Antibody variants against a cupin from Mycobacterium

The antibody Fv covered a patch of strands and loops on a cupin from Mycobacterium, a surface where acidic side chains lay around a small hydrophobic area. All structures and outcomes here were computed, with each effect judged by comparing predicted interfaces, and nothing was measured.

Target sequence: MLYASRSLPSISAGGGRLADLLDLVVAPGALRWAAIEYAPGAEFAMHHTDTVDFDVVLSGSVDLILDDGAHRLAVGDGVVITGVDHAWLAGPQGCRLSVLTIGASPPDA

Starting heavy and light chains: VH: EVQLLESGGGLVQPGGSLRLSCAASGFDFSKFAMSWVRQAPGKGLEWVSAIRYDGLKTYYADSVKGRFTISRDNSKNTLYLQMNSLRAEDTAVYYCARTRFGRGMTERLWGRGTLVTVSS VL: QSVLTQPPSVSAAPGQKVTISCSGSSSNIGSDKVSWYQQLPGTAPKLLIYDNSKRASGIPDRFSGSKSGTSATLGITGLQTGDEADYYCGTWDSSLDEEVFGGGTKLTVL

The predicted pose of the binder on its target:
Amino acid sequence: MLYASRSLPSISAGGGRLADLLDLVVAPGALRWAAIEYAPGAEFAMHHTDTVDFDVVLSGSVDLILDDGAHRLAVGDGVVITGVDHAWLAGPQGCRLSVLTIGASPPDA
Amino acid sequence: EVQLLESGGGLVQPGGSLRLSCAASGFDFSKFAMSWVRQAPGKGLEWVSAIRYDGLKTYYADSVKGRFTISRDNSKNTLYLQMNSLRAEDTAVYYCARTRFGRGMTERLWGRGTLVTVSS
Amino acid sequence: QSVLTQPPSVSAAPGQKVTISCSGSSSNIGSDKVSWYQQLPGTAPKLLIYDNSKRASGIPDRFSGSKSGTSATLGITGLQTGDEADYYCGTWDSSLDEEVFGGGTKLTVL
Repeated sequence: MLYASRSLPSISAGGGRLADLLDLVVAPGALRWAAIEYAPGAEFAMHHTDTVDFDVVLSGSVDLILDDGAHRLAVGDGVVITGVDHAWLAGPQGCRLSVLTIGASPPDA
Repeated sequence: EVQLLESGGGLVQPGGSLRLSCAASGFDFSKFAMSWVRQAPGKGLEWVSAIRYDGLKTYYADSVKGRFTISRDNSKNTLYLQMNSLRAEDTAVYYCARTRFGRGMTERLWGRGTLVTVSS
Repeated sequence: QSVLTQPPSVSAAPGQKVTISCSGSSSNIGSDKVSWYQQLPGTAPKLLIYDNSKRASGIPDRFSGSKSGTSATLGITGLQTGDEADYYCGTWDSSLDEEVFGGGTKLTVL
């Protein structure tokens, strides 16, 4: 279940397209809502985006790695990532996340 | 206060072995990747090895692969470097360092170092 | 030869500004984040800048970092005699699967 917009959300007149949902870039003021799965032990290296992300663990577990170290997130845990550098390491069963991404301007823009 | 205290350095003949230890305190050791970086006398910094916070993934510079083994004991807050088949070019101050992930360099904190001299 | 290239030395008077360059490639600076370290004589290195431009805790804002393409730059304004040190850049190299450092730059404050 996914939603994306280029600006403030509006009601669609037609059907969705999967190709539109695969675009990882979210412009300022736009948003994307997706479910993402990570395989057991999958790593996603330290990075940042110009976004505010609301993430909730739907299944399994994942370590969120921040400047102060690794933090285990279990089912039902949520986090808001405000464009800070972070990395992920999925737990031994993998994980599934609900990810709401809102485009933002960098603080020095 | 965060501290990293290296020990186990000394004088050893070529072909010999040493085991370095790094005692960590003042932070949750099990949440951080750790690394060894060395500096030969009068020379620059050379990365040696790193280990992920869970101990399940290790990385080595080509110059030490097969001779050095990095390990950690999270129950003792201690990082180790087993150095075998030592060579003169391994002579250096060895620094223990904390990082946020098993590789990469964000927010590295350094110990005081321990000197290893490999000489006949 | 170091994988990352730095000038061997730079100098300037107290109160002046210097920059220290760090040149790499697409497999290191071009694709990963750069850190800068200060090593005062006889001491361990200390983190100054991480993630290209973020100052470590307790580092004054006269220290700055930036990255463009495959090069990174450390800037120091308002030079003080206590800034005399060796400065190293470092980053990950994906081709070598190793961390790499520059050869170091000796800063002299005249």

Numbering runs sequentially along each chain. Residues labelled heavy-chain or light-chain belong to the antibody, and all others to the target.

In the starting model, heavy-chain Y53 and F101 covered the hydrophobic area around I65, while heavy-chain K31 and F32 lay along the stretch from D68 to A70. Heavy-chain R52 and K57 formed salt bridges with E43, heavy-chain R100 with D67, and light-chain K33 and K54 with D85. Heavy-chain E107 sat near the like charge of D67, and light-chain D51 near both D67 and D85. This design was the first template, meaning the best design so far, from which each variant was made and against which it was compared.

The first variant combined heavy-chain Y59->F in CDR-H2 with R100->Y and F101->W in CDR-H3, and it ranked worse. In the template, heavy-chain Y59 had only grazed E43, R100 had paired with D67 and rested on M46, and F101 had lain against E43 and I65. The variant could not be placed reliably on the target. Losing a charge pair or crowding I65 with a larger ring may have been responsible, but the changes could not be separated, and none was kept.

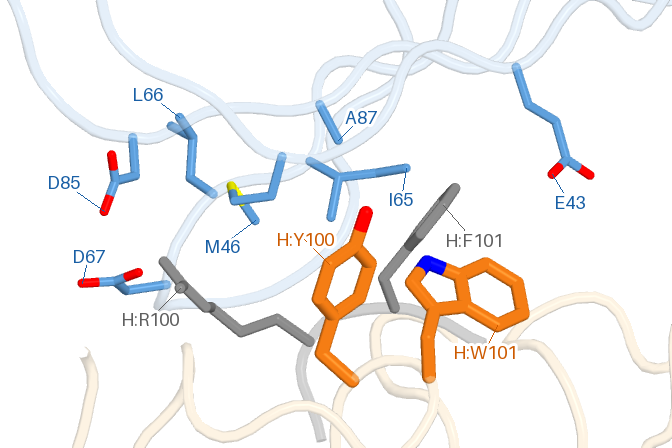
Heavy-chain R100->Y and F101->W near target E43, M46, I65 and D67, with old side chains in gray, new ones in orange and target residues in blue. Only one of the repeated predictions is pictured each time, with dashes for its possible hydrogen bonds; the text counts only contacts that most of the models share.

Heavy-chain R100->P together with light-chain D51->K was predicted to improve binding. The proline still touched D67 but gave up the arginine's salt bridge and its contact with M46. In CDR-L2, the lysine replaced an acid that had faced D67 and D85, and it formed salt bridges with both, while light-chain K54 lost its own bridge to D85. Turning repulsion into attraction was the likeliest source of the gain, although the proline's share was unknown. This variant became the template.

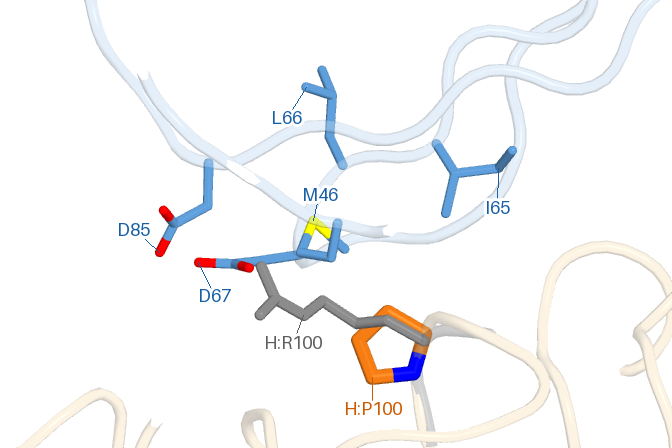
Heavy-chain R100->P beside target M46, I65, L66, D67 and D85.

With heavy-chain G102->A and light-chain K51->D, the design ranked far lower and had no dependable pose. The CDR-H3 glycine had made no lasting contact, whereas the lysine had bridged D67 and D85. The reversal probably restored the repulsion, now without heavy-chain R100 to offset it, though an effect of alanine on the loop could not be excluded. The template stayed as it was.

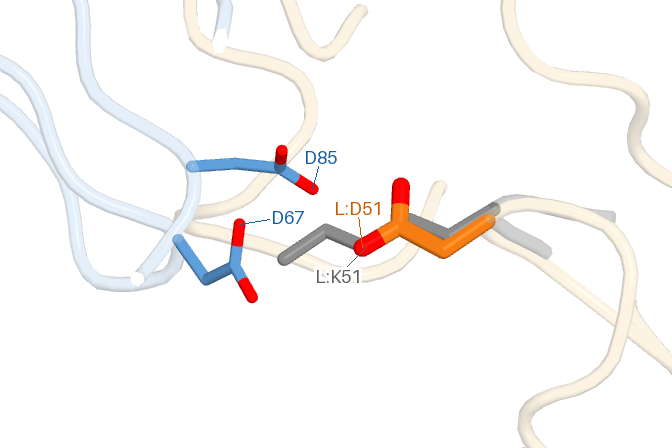
Light-chain K51->D near target D67 and D85, with the variant overlaid on the earlier design's pose.

Heavy-chain F32->L, Y53->W and F101->T were together predicted to weaken binding greatly. In the template, the CDR-H1 phenylalanine lay on D68 and G69, and the CDR-H3 phenylalanine on A45, I65 and A87. The CDR-H2 tyrosine hydrogen-bonded to D63 and fitted against I65, A70 and L89. The new residues had no trustworthy placement, perhaps because reshaping all these rings at once spoiled the fit over the hydrophobic area. The variant was dropped.

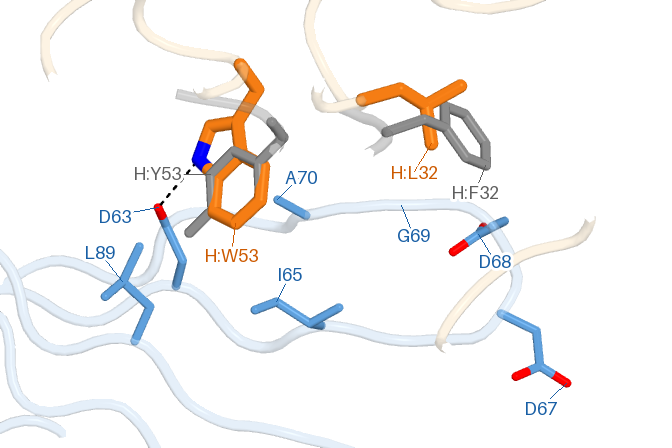
Heavy-chain Y53->W and F32->L with target D63, I65, D68, G69, A70 and L89.

Pairing heavy-chain D54->V with P100->R also gave a much lower rank. The aspartate in CDR-H2 had only brushed L89, and the proline had rested on D67. The model found no convincing arrangement for the variant, and the old contacts did not explain why, since arginine had paired with D67 in the starting design. Neither change was retained.

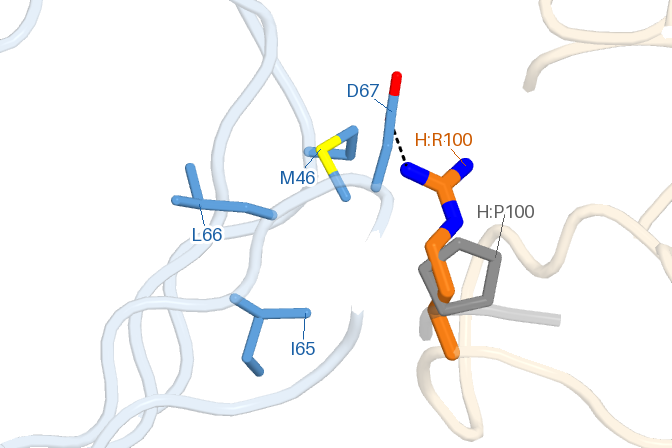
Heavy-chain P100->R near target M46, I65, L66 and D67.

A variant with heavy-chain G104->Y and E107->R, both in CDR-H3, was predicted to boost binding. Neither position had held a steady contact in the template. The tyrosine now lay against M46 and D85 and hydrogen-bonded to D67 and D85, while the arginine formed a salt bridge with D67. Both suited an acidic surface, one supplying a hydroxyl on a broad ring and the other a positive charge in place of a negative one. The pair was carried into the new template.

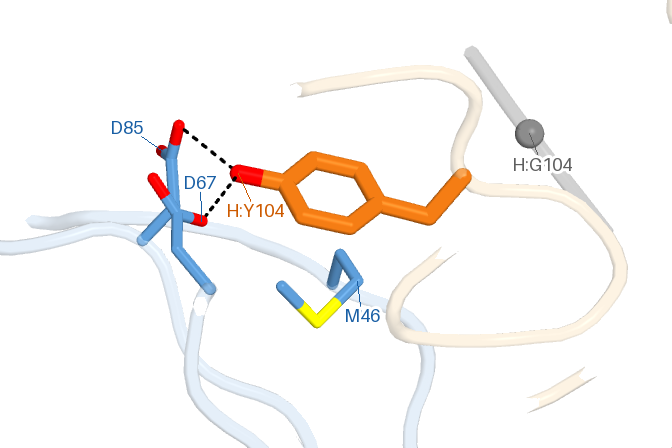
Heavy-chain G104->Y with target M46, D67 and D85.

The combination of heavy-chain F32->L, Y53->D and P100->F ranked far worse. It replaced the ring on D68 and G69, the tyrosine over I65 and the proline against D67, and its position on the target was uncertain. Aspartate would have put a negative charge near D63 while uncovering hydrophobic surface, a plausible cost. However, heavy-chain F32->L had now appeared in both this and an earlier poorly placed variant, so it was suspect too. The template was unchanged.

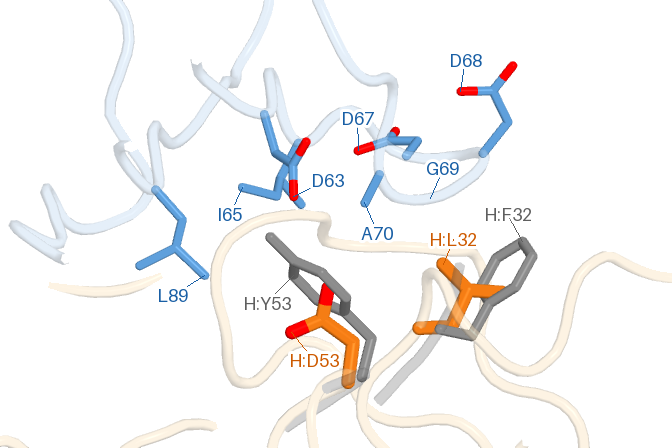
Heavy-chain Y53->D and F32->L near target D63, I65, D68, G69, A70 and L89, with the variant superimposed on the earlier design's pose.

Heavy-chain K31->H in CDR-H1 and T106->Y in CDR-H3 were predicted to impair binding. The histidine kept the backbone hydrogen bond to A70 but lacked the lysine's packing against G69 and A70. The tyrosine hydrogen-bonded to D67, which threonine had hardly reached, yet heavy-chain Y104 lost its bond to D85 and heavy-chain R107 its salt bridge. The new bond apparently came at its neighbours' expense, and the variant was set aside.

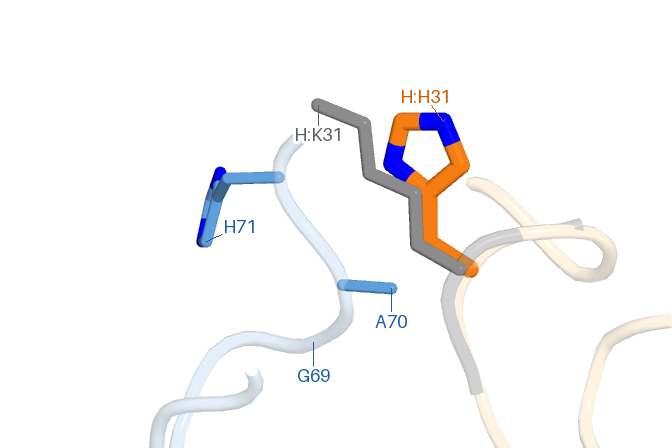
Heavy-chain K31->H alongside target G69, A70 and H71.

Changing heavy-chain R52->M and R107->N was predicted to diminish binding sharply. In CDR-H2, methionine kept the contact with L89 but could not pair with E43, and the asparagine scarcely reached D67. The wider interface shifted as well. Heavy-chain Y53 left I65 and L89 and bonded to R72, heavy-chain K57 bonded to the backbone of G41, and heavy-chain D54 approached the like charge of D63. The arginines may therefore have helped hold the antibody in register, and both stayed in the template.

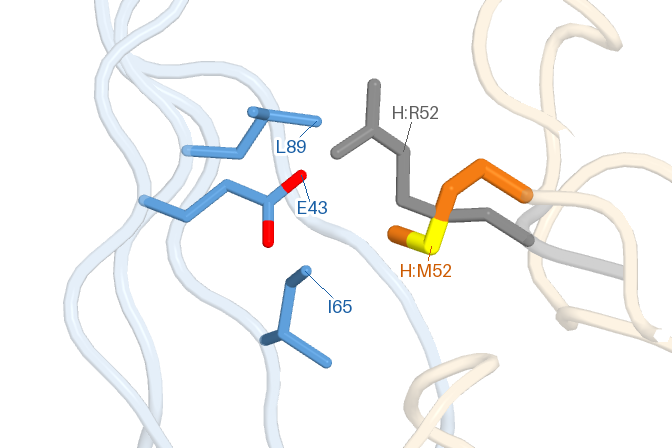
Heavy-chain R52->M with target E43, I65 and L89.

Heavy-chain K31->F, combined with T106->Y, ranked lower than the template. Like histidine, phenylalanine preserved the backbone bond to A70 without the lysine's packing. This time the tyrosine lay on M46, and heavy-chain Y104 lost its hydrogen bonds to both D67 and D85. Both variants containing heavy-chain Y106 had thus disturbed heavy-chain Y104, which suggested crowding in CDR-H3, although the accompanying changes could also have mattered. Nothing was carried forward.

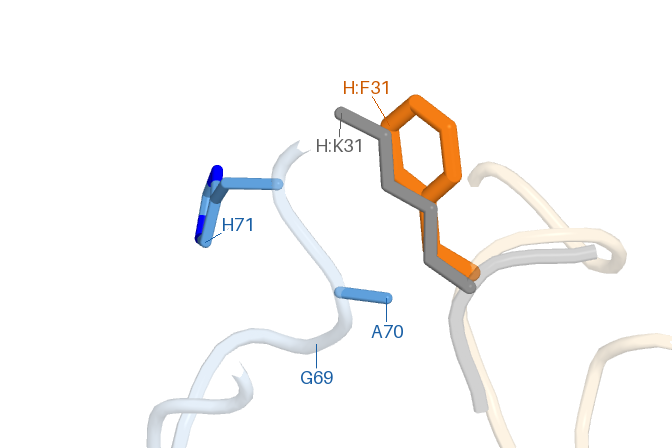
Heavy-chain K31->F alongside target G69, A70 and H71.

Heavy-chain F101->Y and G102->Y with light-chain K33->R were predicted to strengthen binding greatly. Heavy-chain Y101 kept the phenylalanine's contacts with E43, M46, I65 and A87, reached A45, and added a hydrogen bond to E43. In CDR-L1, arginine maintained the salt bridge to D85 and also bonded to H48. Each seemed to preserve an existing role while adding a hydrogen bond. Heavy-chain Y102 made no steady contact, so any contribution from it was unexplained. Heavy-chain Y104 and T106 settled against D67, while heavy-chain R107 lost its salt bridge but stayed in touch. All three changes entered the template.

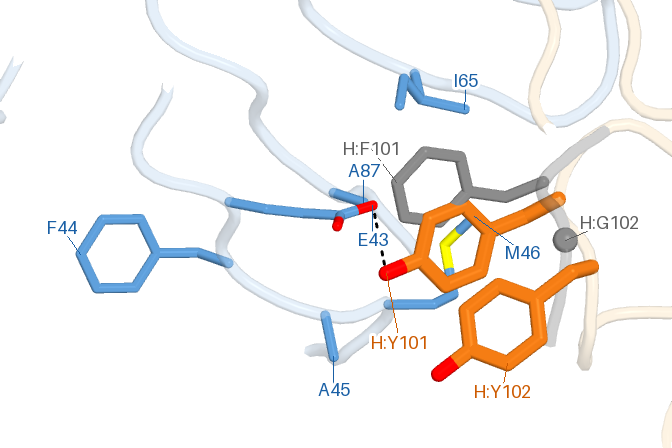
Heavy-chain F101->Y and G102->Y near target E43, F44, A45, M46, I65 and A87.

The variant carrying heavy-chain F32->G and R107->W ranked much worse. Glycine left D68 and G69 uncovered, and tryptophan did not take over the arginine's contact with D67. Heavy-chain Y104 and T106 also came away from D67. The grip on this acidic loop seemed to loosen from both sides, and the changes were discarded.

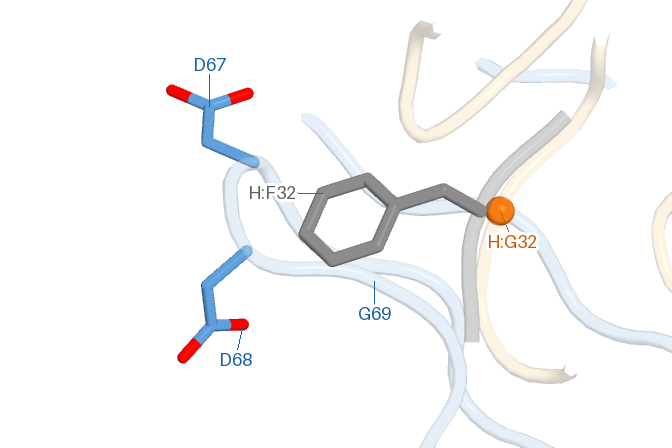
Heavy-chain F32->G beside target D67, D68 and G69.

For heavy-chain F32->Y with Y104->A, the prediction was weaker binding. The new tyrosine retained the packing on D68 and G69 and added a hydrogen bond to the backbone of D68. Alanine, by contrast, only grazed M46 and lost the bonds and packing at D67 and D85. That loss probably outweighed any benefit in CDR-H1, and the template remained in place.

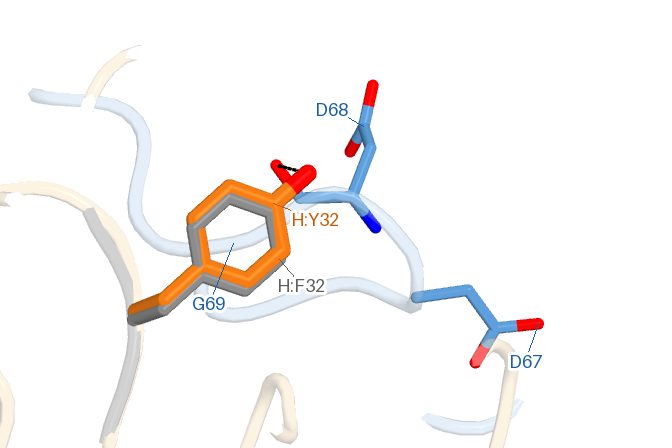
Heavy-chain F32->Y beside target D67, D68 and G69.

Heavy-chain Y101->F and Y104->I together ranked lower. Phenylalanine still covered E43, I65 and A87, but lost A45, M46 and the hydrogen bond to E43. Isoleucine barely reached A87 and replaced none of the tyrosine's contacts. Light-chain K51 lost its salt bridge to D85, while light-chain D32 gained a bond to H47. Purely hydrophobic side chains appeared less suited to this partly acidic surface, so both tyrosines were retained.

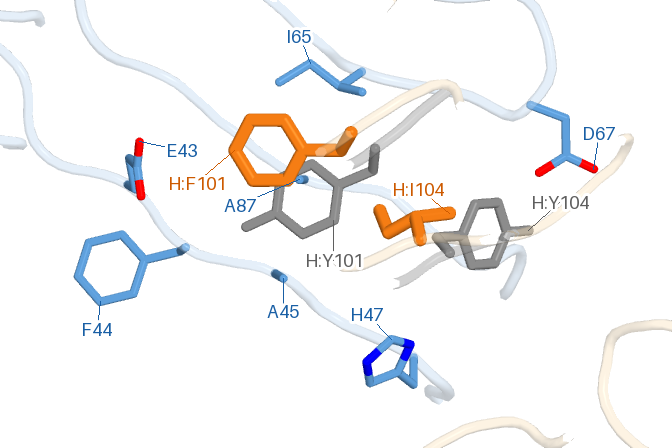
Heavy-chain Y101->F and Y104->I near target E43, A45, H47, I65, D67 and A87.

Heavy-chain D54->N with light-chain R33->T was predicted to impair binding. Asparagine brushed L89 just as aspartate had, but the short, neutral threonine reached neither H48 nor D85. Heavy-chain K57 also lost its salt bridge to E43. The missing arginine was the more evident cause, though it was not tested alone, and the variant was not kept.

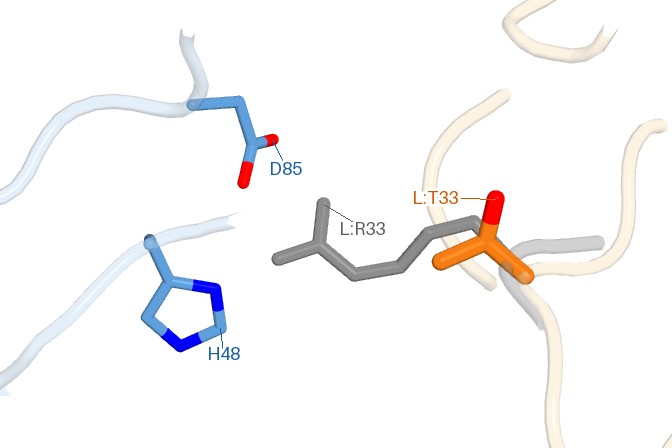
Light-chain R33->T near target H48 and D85.

The best design overall carried heavy-chain R100->P, F101->Y, G102->Y, G104->Y and E107->R, with light-chain K33->R and D51->K. It ranked far better than the start, and its interface was modelled with confidence.

Final heavy and light chains: VH: EVQLLESGGGLVQPGGSLRLSCAASGFDFSKFAMSWVRQAPGKGLEWVSAIRYDGLKTYYADSVKGRFTISRDNSKNTLYLQMNSLRAEDTAVYYCARTPYYRYMTRRLWGRGTLVTVSS VL: QSVLTQPPSVSAAPGQKVTISCSGSSSNIGSDRVSWYQQLPGTAPKLLIYKNSKRASGIPDRFSGSKSGTSATLGITGLQTGDEADYYCGTWDSSLDEEVFGGGTKLTVL

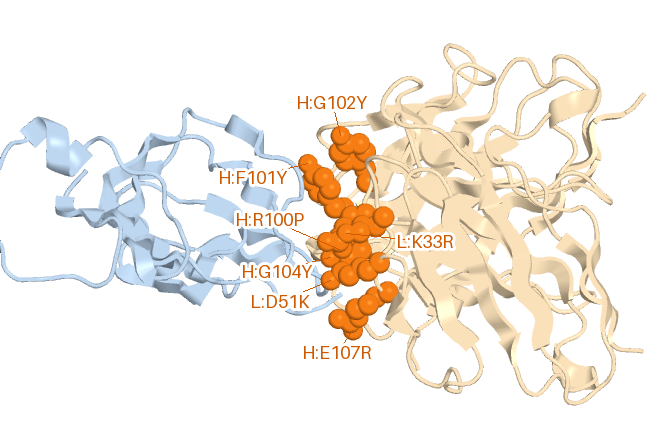
The whole final complex, with the target in pale blue, the antibody in pale orange and side chains that differ from the start as orange spheres.

For this target, the predictions favored aromatic cover over the hydrophobic area, with hydrogen-bond donors and positive charges facing the surrounding acids. Tyrosines at heavy-chain 53, 101 and 104 served both needs, lying on I65, L89, A87 and M46 while bonding to D63, E43, D67 and D85. Long basic side chains suited heavy-chain 52 and 57 opposite E43, heavy-chain 107 by D67, light-chain 33 by D85 and H48, and light-chain 51 between D67 and D85. The favored design also had lysine at heavy-chain 31 along G69 and A70, an aromatic ring at heavy-chain 32 over D68 and G69, and proline at heavy-chain 100 against D67.

The predictions disfavored acids facing D63, D67 or D85, removal of the arginines, replacement of heavy-chain Y104 by aliphatic residues, and a bulky ring at heavy-chain 106. Because every variant combined changes, these preferences for individual positions remained inferences.